Fitting a minibinder to ribosome maturation factor RimM

A protein surface that mixes hydrocarbon side chains, charges and exposed backbone poses a difficult chemical problem: a partner must cover the nonpolar parts while replacing the hydrogen bonds that the polar parts made with water. The site considered here, on ribosome maturation factor RimM from Bacillota, was such a surface, and its partner was a 66-residue minibinder. All structures and outcomes described here were computed, and none was measured.

Target sequence: MSEYIQVGKIINTHGIKGEVKVLPLTDDMTRFEDLNSVFIGDNNTEVEIEKVWYKKKFVILKFRDYDNINDVLSFKNKFVLIHESEAVELPEDTYFIFQIVGLEVYNVEGVKIGKIKEVLQPGANDVYVVKDGSKEYLLPAIKEVVKEIDLEQKKMIIDPLEGMIE

Starting binder: SYRERLIKEMKSPFFKELRRIAKDMTPEERKAMMRELYEKIGKRDPVIAVVIALVLTPKPDLKLYR

The two are predicted to dock like this:
């Protein structure tokens, strides 16, 4: 199953003609202008975007075929998602959190260390929390330790300092 | 937990001072210091090992986009 990215949250309806008020969850709220369709809520209901405009810090969306407030009441408090294929292309060495969480971690000798459960952001560089059963390991997200990230195979290759994985 | 210890150590006087000193180091000097501190104090404690690496790598290497 393809991965989805949360790009906003519907906090309320807007007006009576089927518009919704969206709190953007991305750094660049203007990306909504480039989207043809989005998915709503846990069921990933696909809706086409007919019109996008902005009011203060919010994005207002109108969906095709959703012309009345009653058509969108159930969307209240639901996330707006896009398919990962519609994500902007990221610079080298830049990743979405969904690309990192869940990666299988191996050392340079091919030994499985665990799976990334969480990403911590204590400063300029992140820390990956790797889980192996009841064990947790911390790995700094630096190139000295992280040698390869293979998104196709969902693998990360690390070369940790002795003691980091004990 | 490791998470709580990580945050505490990042704020400790020792690592605050190391971070300050590291700003004036070249990348090669920081790598050398990281290896030395790892051998002396870091390899016995996985949290300290990670904090050393973070403090001596002050610029982002791998970035997370939200």
């Amino acid at each position: 199953m393809s991965e989805y990215i949360q790009v906003g949250k519907i906090i309320n309806t807007h007006g009576i003609k089927g518009e919704v008020k969206v709190l953007p969850l991305t750094d660049d709220m203007t990306r909504f202008e480039d989207l043809n369709s989005v998915f709503i809520g846990d069921n990933n209901t696909e809706v086409e975007i007919e019109k996008v405009w902005y009011k203060k810090k919010f994005v207002i969306l109108k969906f095709r075929d959703y012309d009345n407030i009653n058509d969108v009441l159930s969307f209240k408090n639901k996330f707006v998602l896009i398919h990962e294929s519609e994500a902007v292309e990221l610079p080298e060495d830049t990743y979405f959190i969904f690309q990192i969480v869940g990666l299988e971690v191996y050392n340079v000798e091919g030994v499985k260390i665990g799976k990334i459960k969480e990403v911590l952001q204590p400063g300029a560089n992140d820390v990956y929390v790797v889980k192996d059963g009841s064990k947790e390991y911390l790995l700094p997200a630096i190139k000295e330790v992280v040698k390869e990230i293979d998104l196709e195979q969902k693998k990360m290759i690390i070369d940790p300092l002795e003691g980091m994985i004990e | 937990s490791y998470r709580e210890r990580l945050i505490k150590e990042m704020k400790s006087p020792f690592f605050k001072e190391l971070r300050r000193i590291a700003k004036d180091m070249t990348p090669e000097e920081r790598k050398a210091m990281m290896r030395e501190l790892y051998e002396k104090i870091g390899k016995r404690d996985p949290v300290i090992a990670v904090v050393i690496a973070l403090v001596l790598t002050p610029k982002p290497d791998l970035k997370l986009y939200r």

In the starting model, the binder's first and fourth helices lay against target L120, P122, V127, L138 and P140, while its third reached target L161 to G163. A loop then ran past target N125 and K143 into a short strand, paired with the target backbone at D93 and Y95. Each variant was made from, and compared with, the best design so far.

The first variant carried L62V, in the binder's loop, and predicted affinity fell. The leucine had rested against target D93, A141, K143 and V146, whereas the variant could not be placed reliably. Valine is one carbon smaller and perhaps could not fill that space.

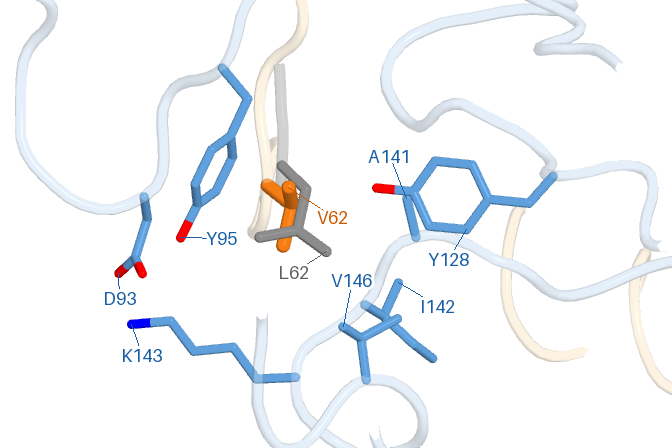
L62V near target A141, K143 and V146, with the old side chain in gray, the new one in orange and target residues in blue. Each close-up shows one of several predicted models, with close polar atoms joined by dashes; the description keeps to bonds found in a majority of the models.

With R35K, L54E and K63Q, predicted binding was greatly reduced, and the binder's position became uncertain. Binder R35 had only grazed the target, and K63 had hydrogen-bonded through its backbone. L54, on the fourth helix, had covered target N125, V127 and P140, so a charge there was a likely, though unisolated, cause.

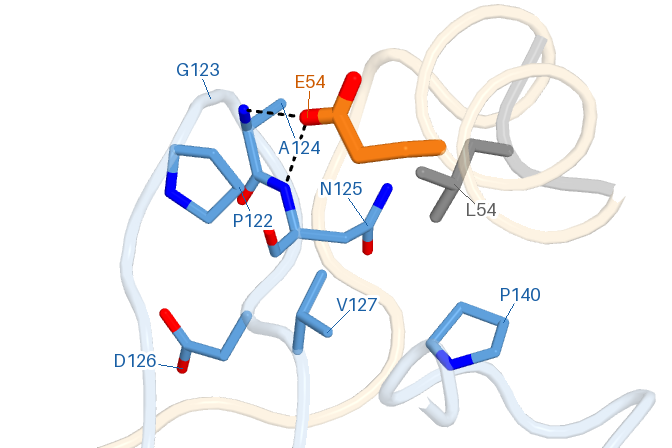
L54E with target N125, V127 and P140.

Combining L6Q, V50E and P60E made predicted affinity fall steeply. Binder L6 had met target P122 and V127, V50 had met L138 and P140, and P60 had hardly made contact. No dependable complex emerged, plausibly because two nonpolar helix positions had become polar.

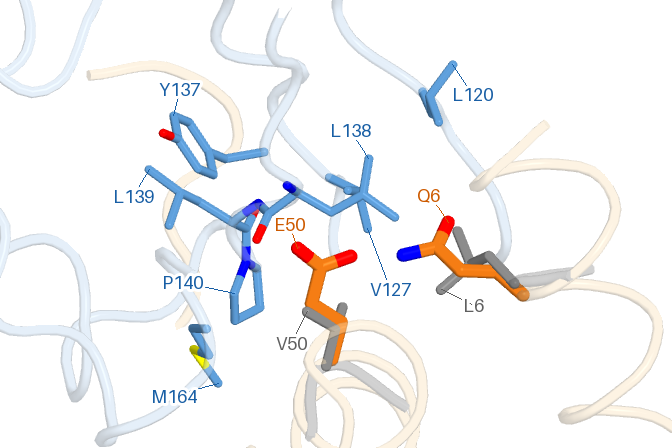
V50E and L6Q, laid onto the earlier design's pose, with target L120, V127, L138 and P140.

For L6A, P60I and K63R, predicted binding was again much reduced, with no trustworthy placement. Alanine could have left target P122 and V127 uncovered, while losing the proline could have loosened the binder's loop. The effects could not be separated.

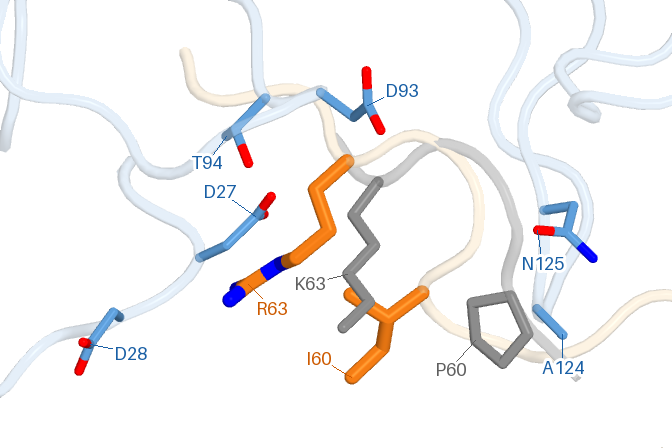
K63R and P60I with target D93, T94, A124 and N125.

The next variant joined L6Y, K59R and L64R, and predicted affinity fell. Binder K59 had bonded through its backbone, which arginine could also do, but strand residue L64 had lain against target F96, I97 and V119. A charge there, or a bulky ring at position 6, might have been responsible; the model was too uncertain to tell.

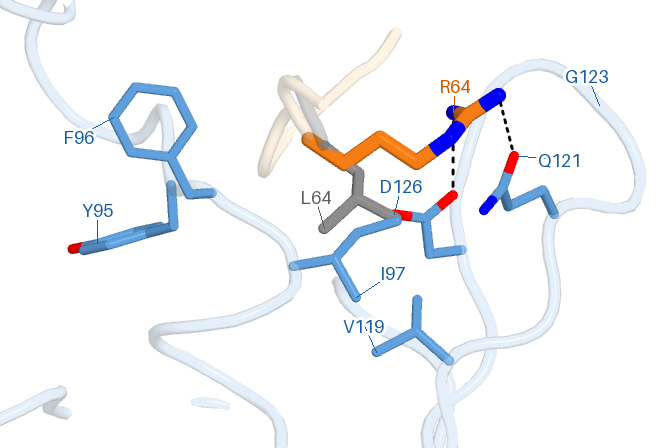
L64R with target F96, I97 and V119.

L6E, K63Y and L64E together brought a large fall in predicted affinity, and no convincing arrangement was found. Two leucines on nonpolar target patches had become carboxylates, which are costly to strip of water and probably suited neither site.

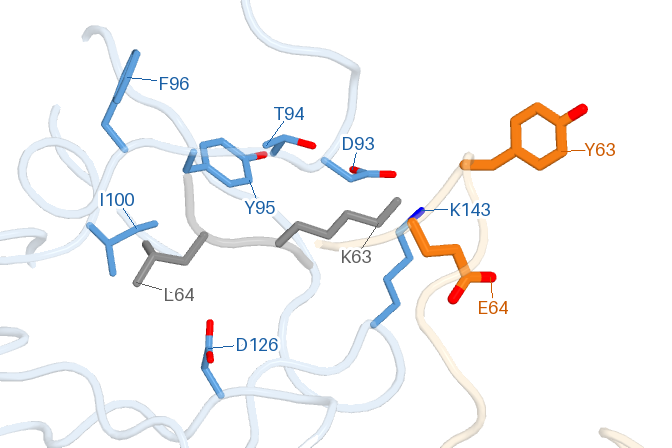
L64E and K63Y, laid onto the earlier design's pose, with target T94, Y95, F96 and D126.

K59E alone left predicted binding essentially unchanged. Lysine and glutamate made the same backbone hydrogen bond to target N125, which probably explained why this loop position tolerated a reversal of charge. The starting design remained the best so far.

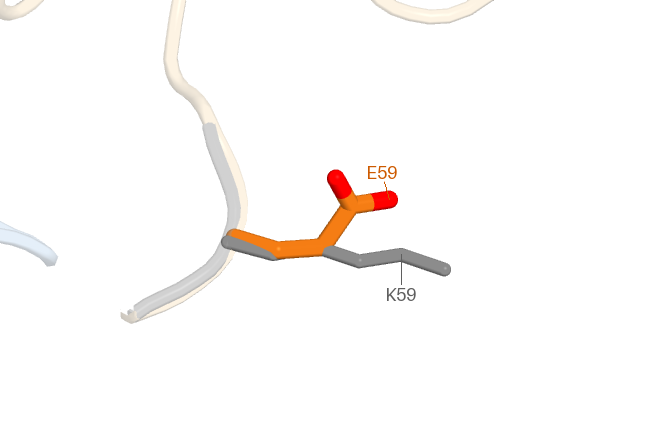
K59E, with the old binder laid onto the new pose and no target residue close enough to draw.

When Y38W, A53S and T57I were introduced, predicted binding was reduced. On the third helix, Y38 had hydrogen-bonded to the backbone of target E162 and G163; tryptophan touched L161 and M164 but made neither bond. Binder S53 and I57 kept their predecessors' contacts, while V50 lost target P140. The missing hydrogen bonds may have contributed.

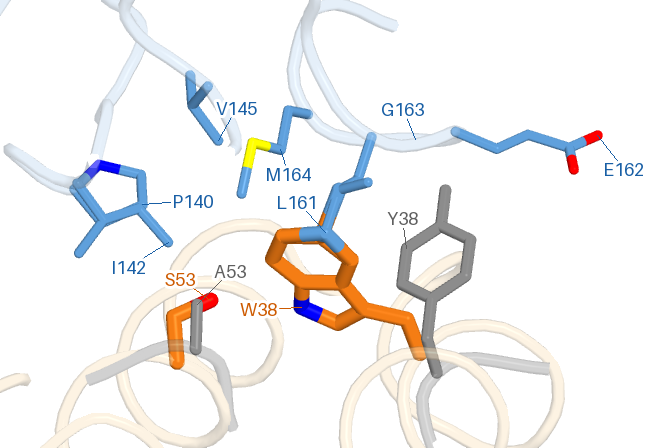
Y38W and A53S with target P140 and L161 to M164.

Predicted affinity fell with L54F alone. Leucine had fitted against target N125, V127 and P140, but the phenylalanine variant had no well-defined placement. Since both side chains are nonpolar, the ring's size or shape was the probable difficulty.

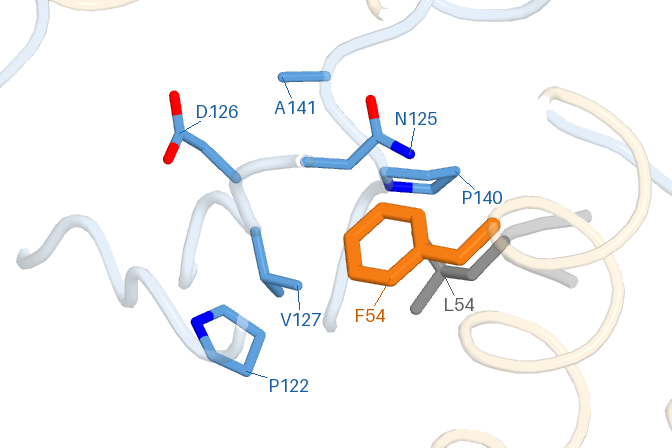
L54F with target N125, V127 and P140.

R3N, M34F and L54F in combination also reduced predicted binding and left the complex uncertain. Asparagine could not retain the salt bridge from binder R3 to target E118, and M34 had merely brushed target E144. L54F had been unfavorable by itself, so little could be concluded about its companions.

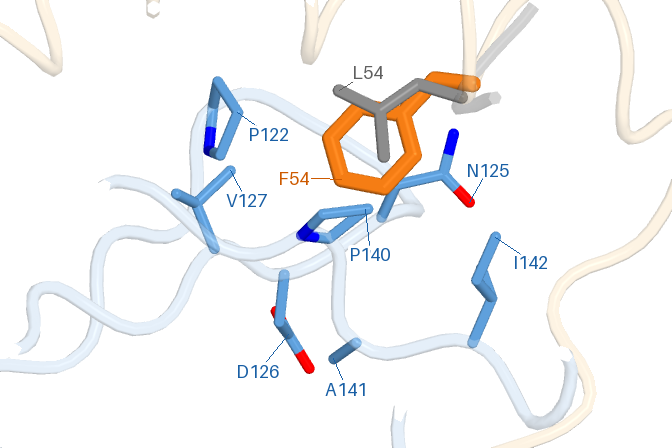
L54F with target P122, V127, P140 and I142.

With Y2A, D61G and L62I, predicted affinity held about level. Binder A2 still touched target L138, and I62 met Y95 and V146. Glycine gave up the hydrogen bonds that D61 had made to target N125 and K143, so these were either dispensable or compensated for. The variant was not kept.

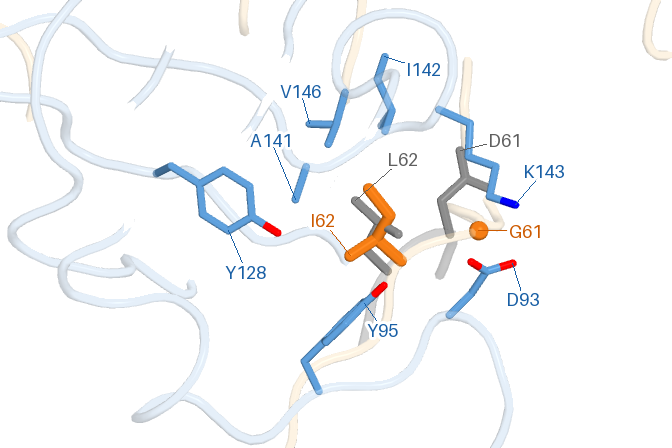
L62I and D61G with target Y95, K143 and V146.

L6M, K59E and L62I came next, and predicted binding was improved. Flexible M6 kept target P122 and V127 and also reached L138. Binder I62 exchanged target D93 for Y95 and I142 while retaining A141, K143 and V146, and E59 kept its backbone bond. K59E had been neutral alone, so fuller nonpolar contact at position 6, 62 or both was the likelier source. All three replacements were carried forward.

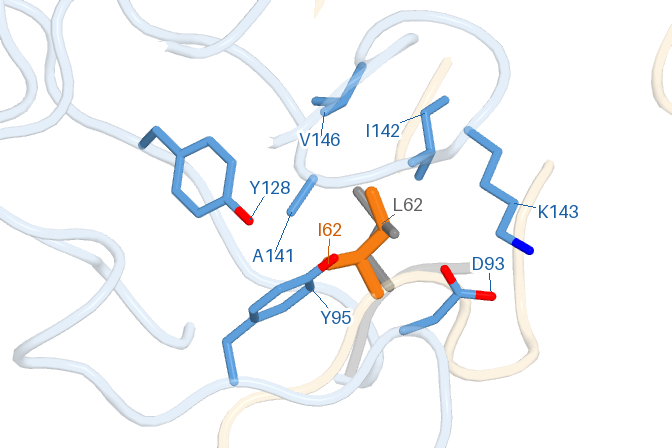
L62I with target Y95, A141, I142, K143 and V146.

On this new background, Y38R, E59G and D61K lowered predicted affinity. Binder R38 bonded to the backbone of target L161 and E162, but G59 lost steady contact, and K61 met N125 without holding I142 or K143. A flexible glycine, or a positive charge near target K143, may have unsettled the loop.

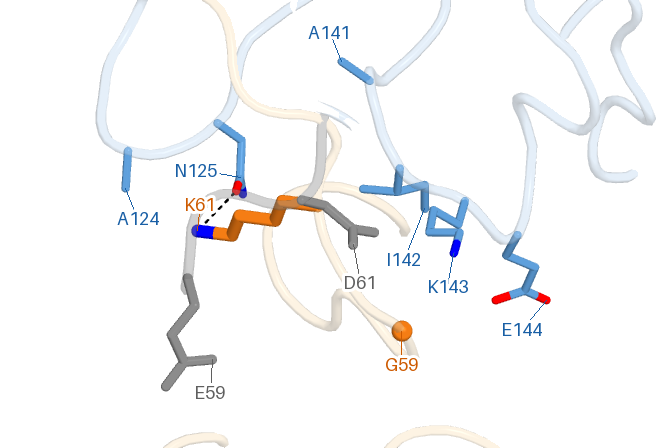
D61K and E59G with target N125, I142 and K143.

Predicted affinity rose with M34H, T57Y and L64A. Binder M34 had lacked steady contact, whereas histidine rested on target L161 and E162. Y57 kept the bond to target N125 and contact with I142, and extended to E144 and L161. A64 lost target V119 but kept I97 and formed backbone hydrogen bonds to Q121 and D126, perhaps because a smaller residue let the strand settle closer. No single replacement could be credited, and the trio became the best design so far.

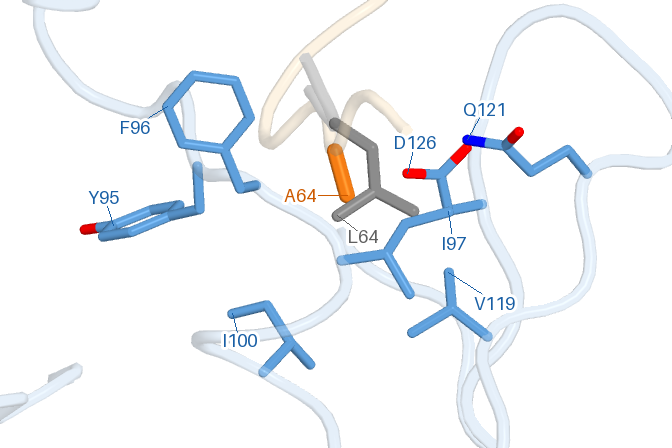
L64A with target I97, V119, Q121 and D126.

A49N, on the fourth helix, produced a large rise in predicted affinity. The alanine had by then no consistent target contact, but asparagine hydrogen-bonded to the backbone of target E162. Binder K31 also gained a salt bridge to target E144 and contact with L161. The short amide apparently satisfied an exposed backbone group and may have steadied the neighboring helix. It was carried forward.

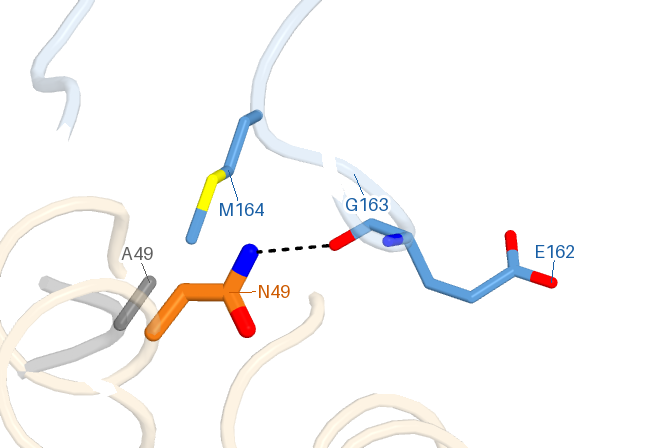
A49N with target E162, G163 and M164.

After R35K, predicted binding was much the same. Lysine still lay against target E162 but lacked the salt bridge that arginine now made there, suggesting that this ion pair added little. Arginine was retained.

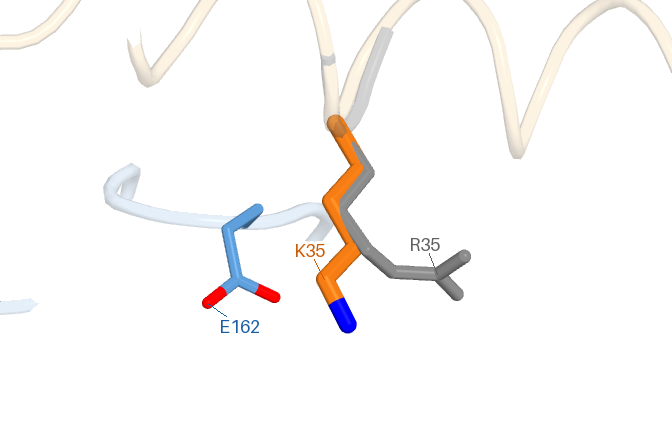
R35K with target E162.

Y65R made no appreciable difference to predicted affinity. Arginine stayed beside target D27, traded T94 for L90 and F96, and preserved the backbone pairing with Y95 and I97. That pairing seemed to matter more than the side chain, and the tyrosine stayed.

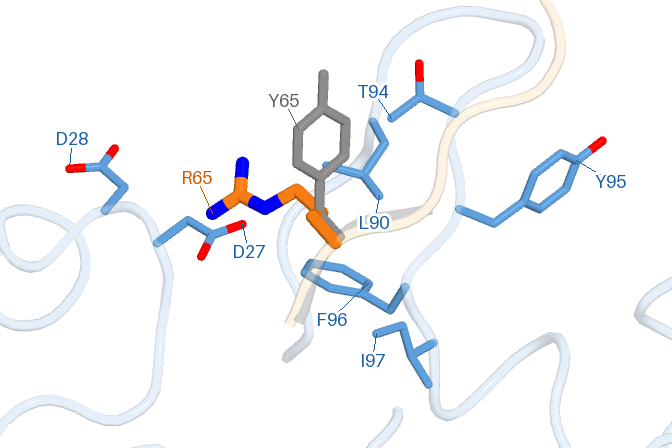
Y65R with target D27, L90, Y95, F96 and I97.

With A53S, L54M and A64L, predicted binding was sharply reduced. Binder S53 only skimmed target P140, which M54 now reached. L64 made more nonpolar contacts but lost the backbone bonds to target Q121 and D126, and binder K31 lost its salt bridge. Leucine may have pushed the strand outward, although the other two replacements could have shared the blame.

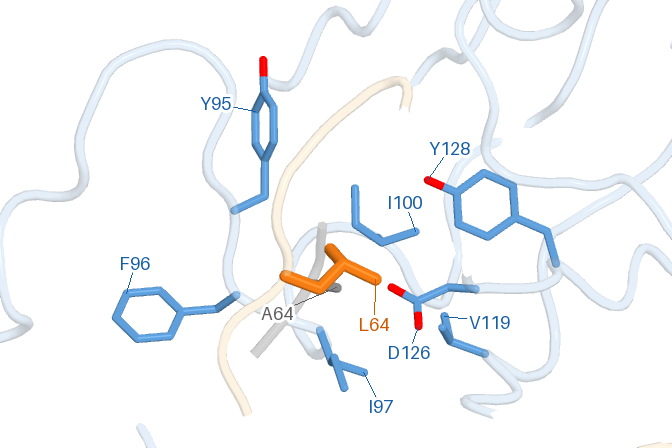
A64L with target Y95, I97, I100 and D126.

The best design overall was therefore the A49N variant, which also carried L6M, M34H, T57Y, K59E, L62I and L64A. Its interface was modelled with confidence, and its predicted binding was greatly improved over the start.

Final binder: SYRERMIKEMKSPFFKELRRIAKDMTPEERKAMHRELYEKIGKRDPVINVVIALVLYPEPDIKAYR

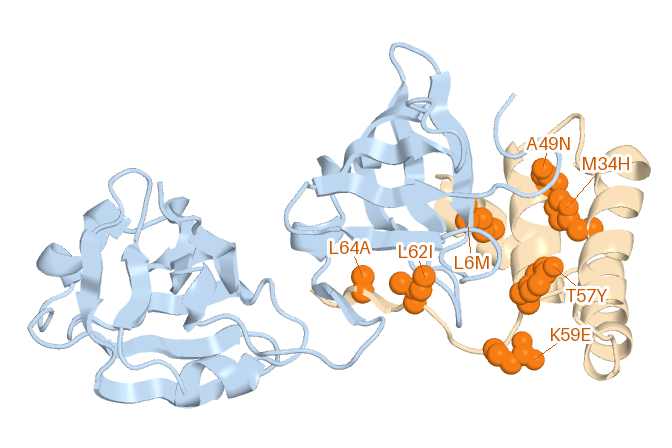
The whole final complex, with the target in pale blue, the binder in pale orange and side chains differing from the start as orange spheres.

The predictions favored nonpolar, nonaromatic side chains over target P122, V127, L138 and P140: methionine at binder position 6, valine at 50 and leucine at 54. Every variant that put a charge at these positions fared worse, as did phenylalanine at 54. Position 62, beside target V146, accepted leucine or isoleucine, whereas valine was disfavored. Serine at 53 appeared only in poorer combinations.

Around target L161 and E162, the predictions most clearly favored asparagine at binder position 49, bonding to the target backbone. Histidine at 34, tyrosine at 57 and alanine at 64 were favored as a group, while charges at 64 occurred only in poorer variants. The binder's loop and strand held target N125, Y95 and I97 largely through backbone hydrogen bonds, and positions 59 and 65 tolerated changes of charge. Overall, the models favored closely fitted nonpolar contacts bordered by satisfied backbone groups, with little apparent need for the salt bridge at position 35.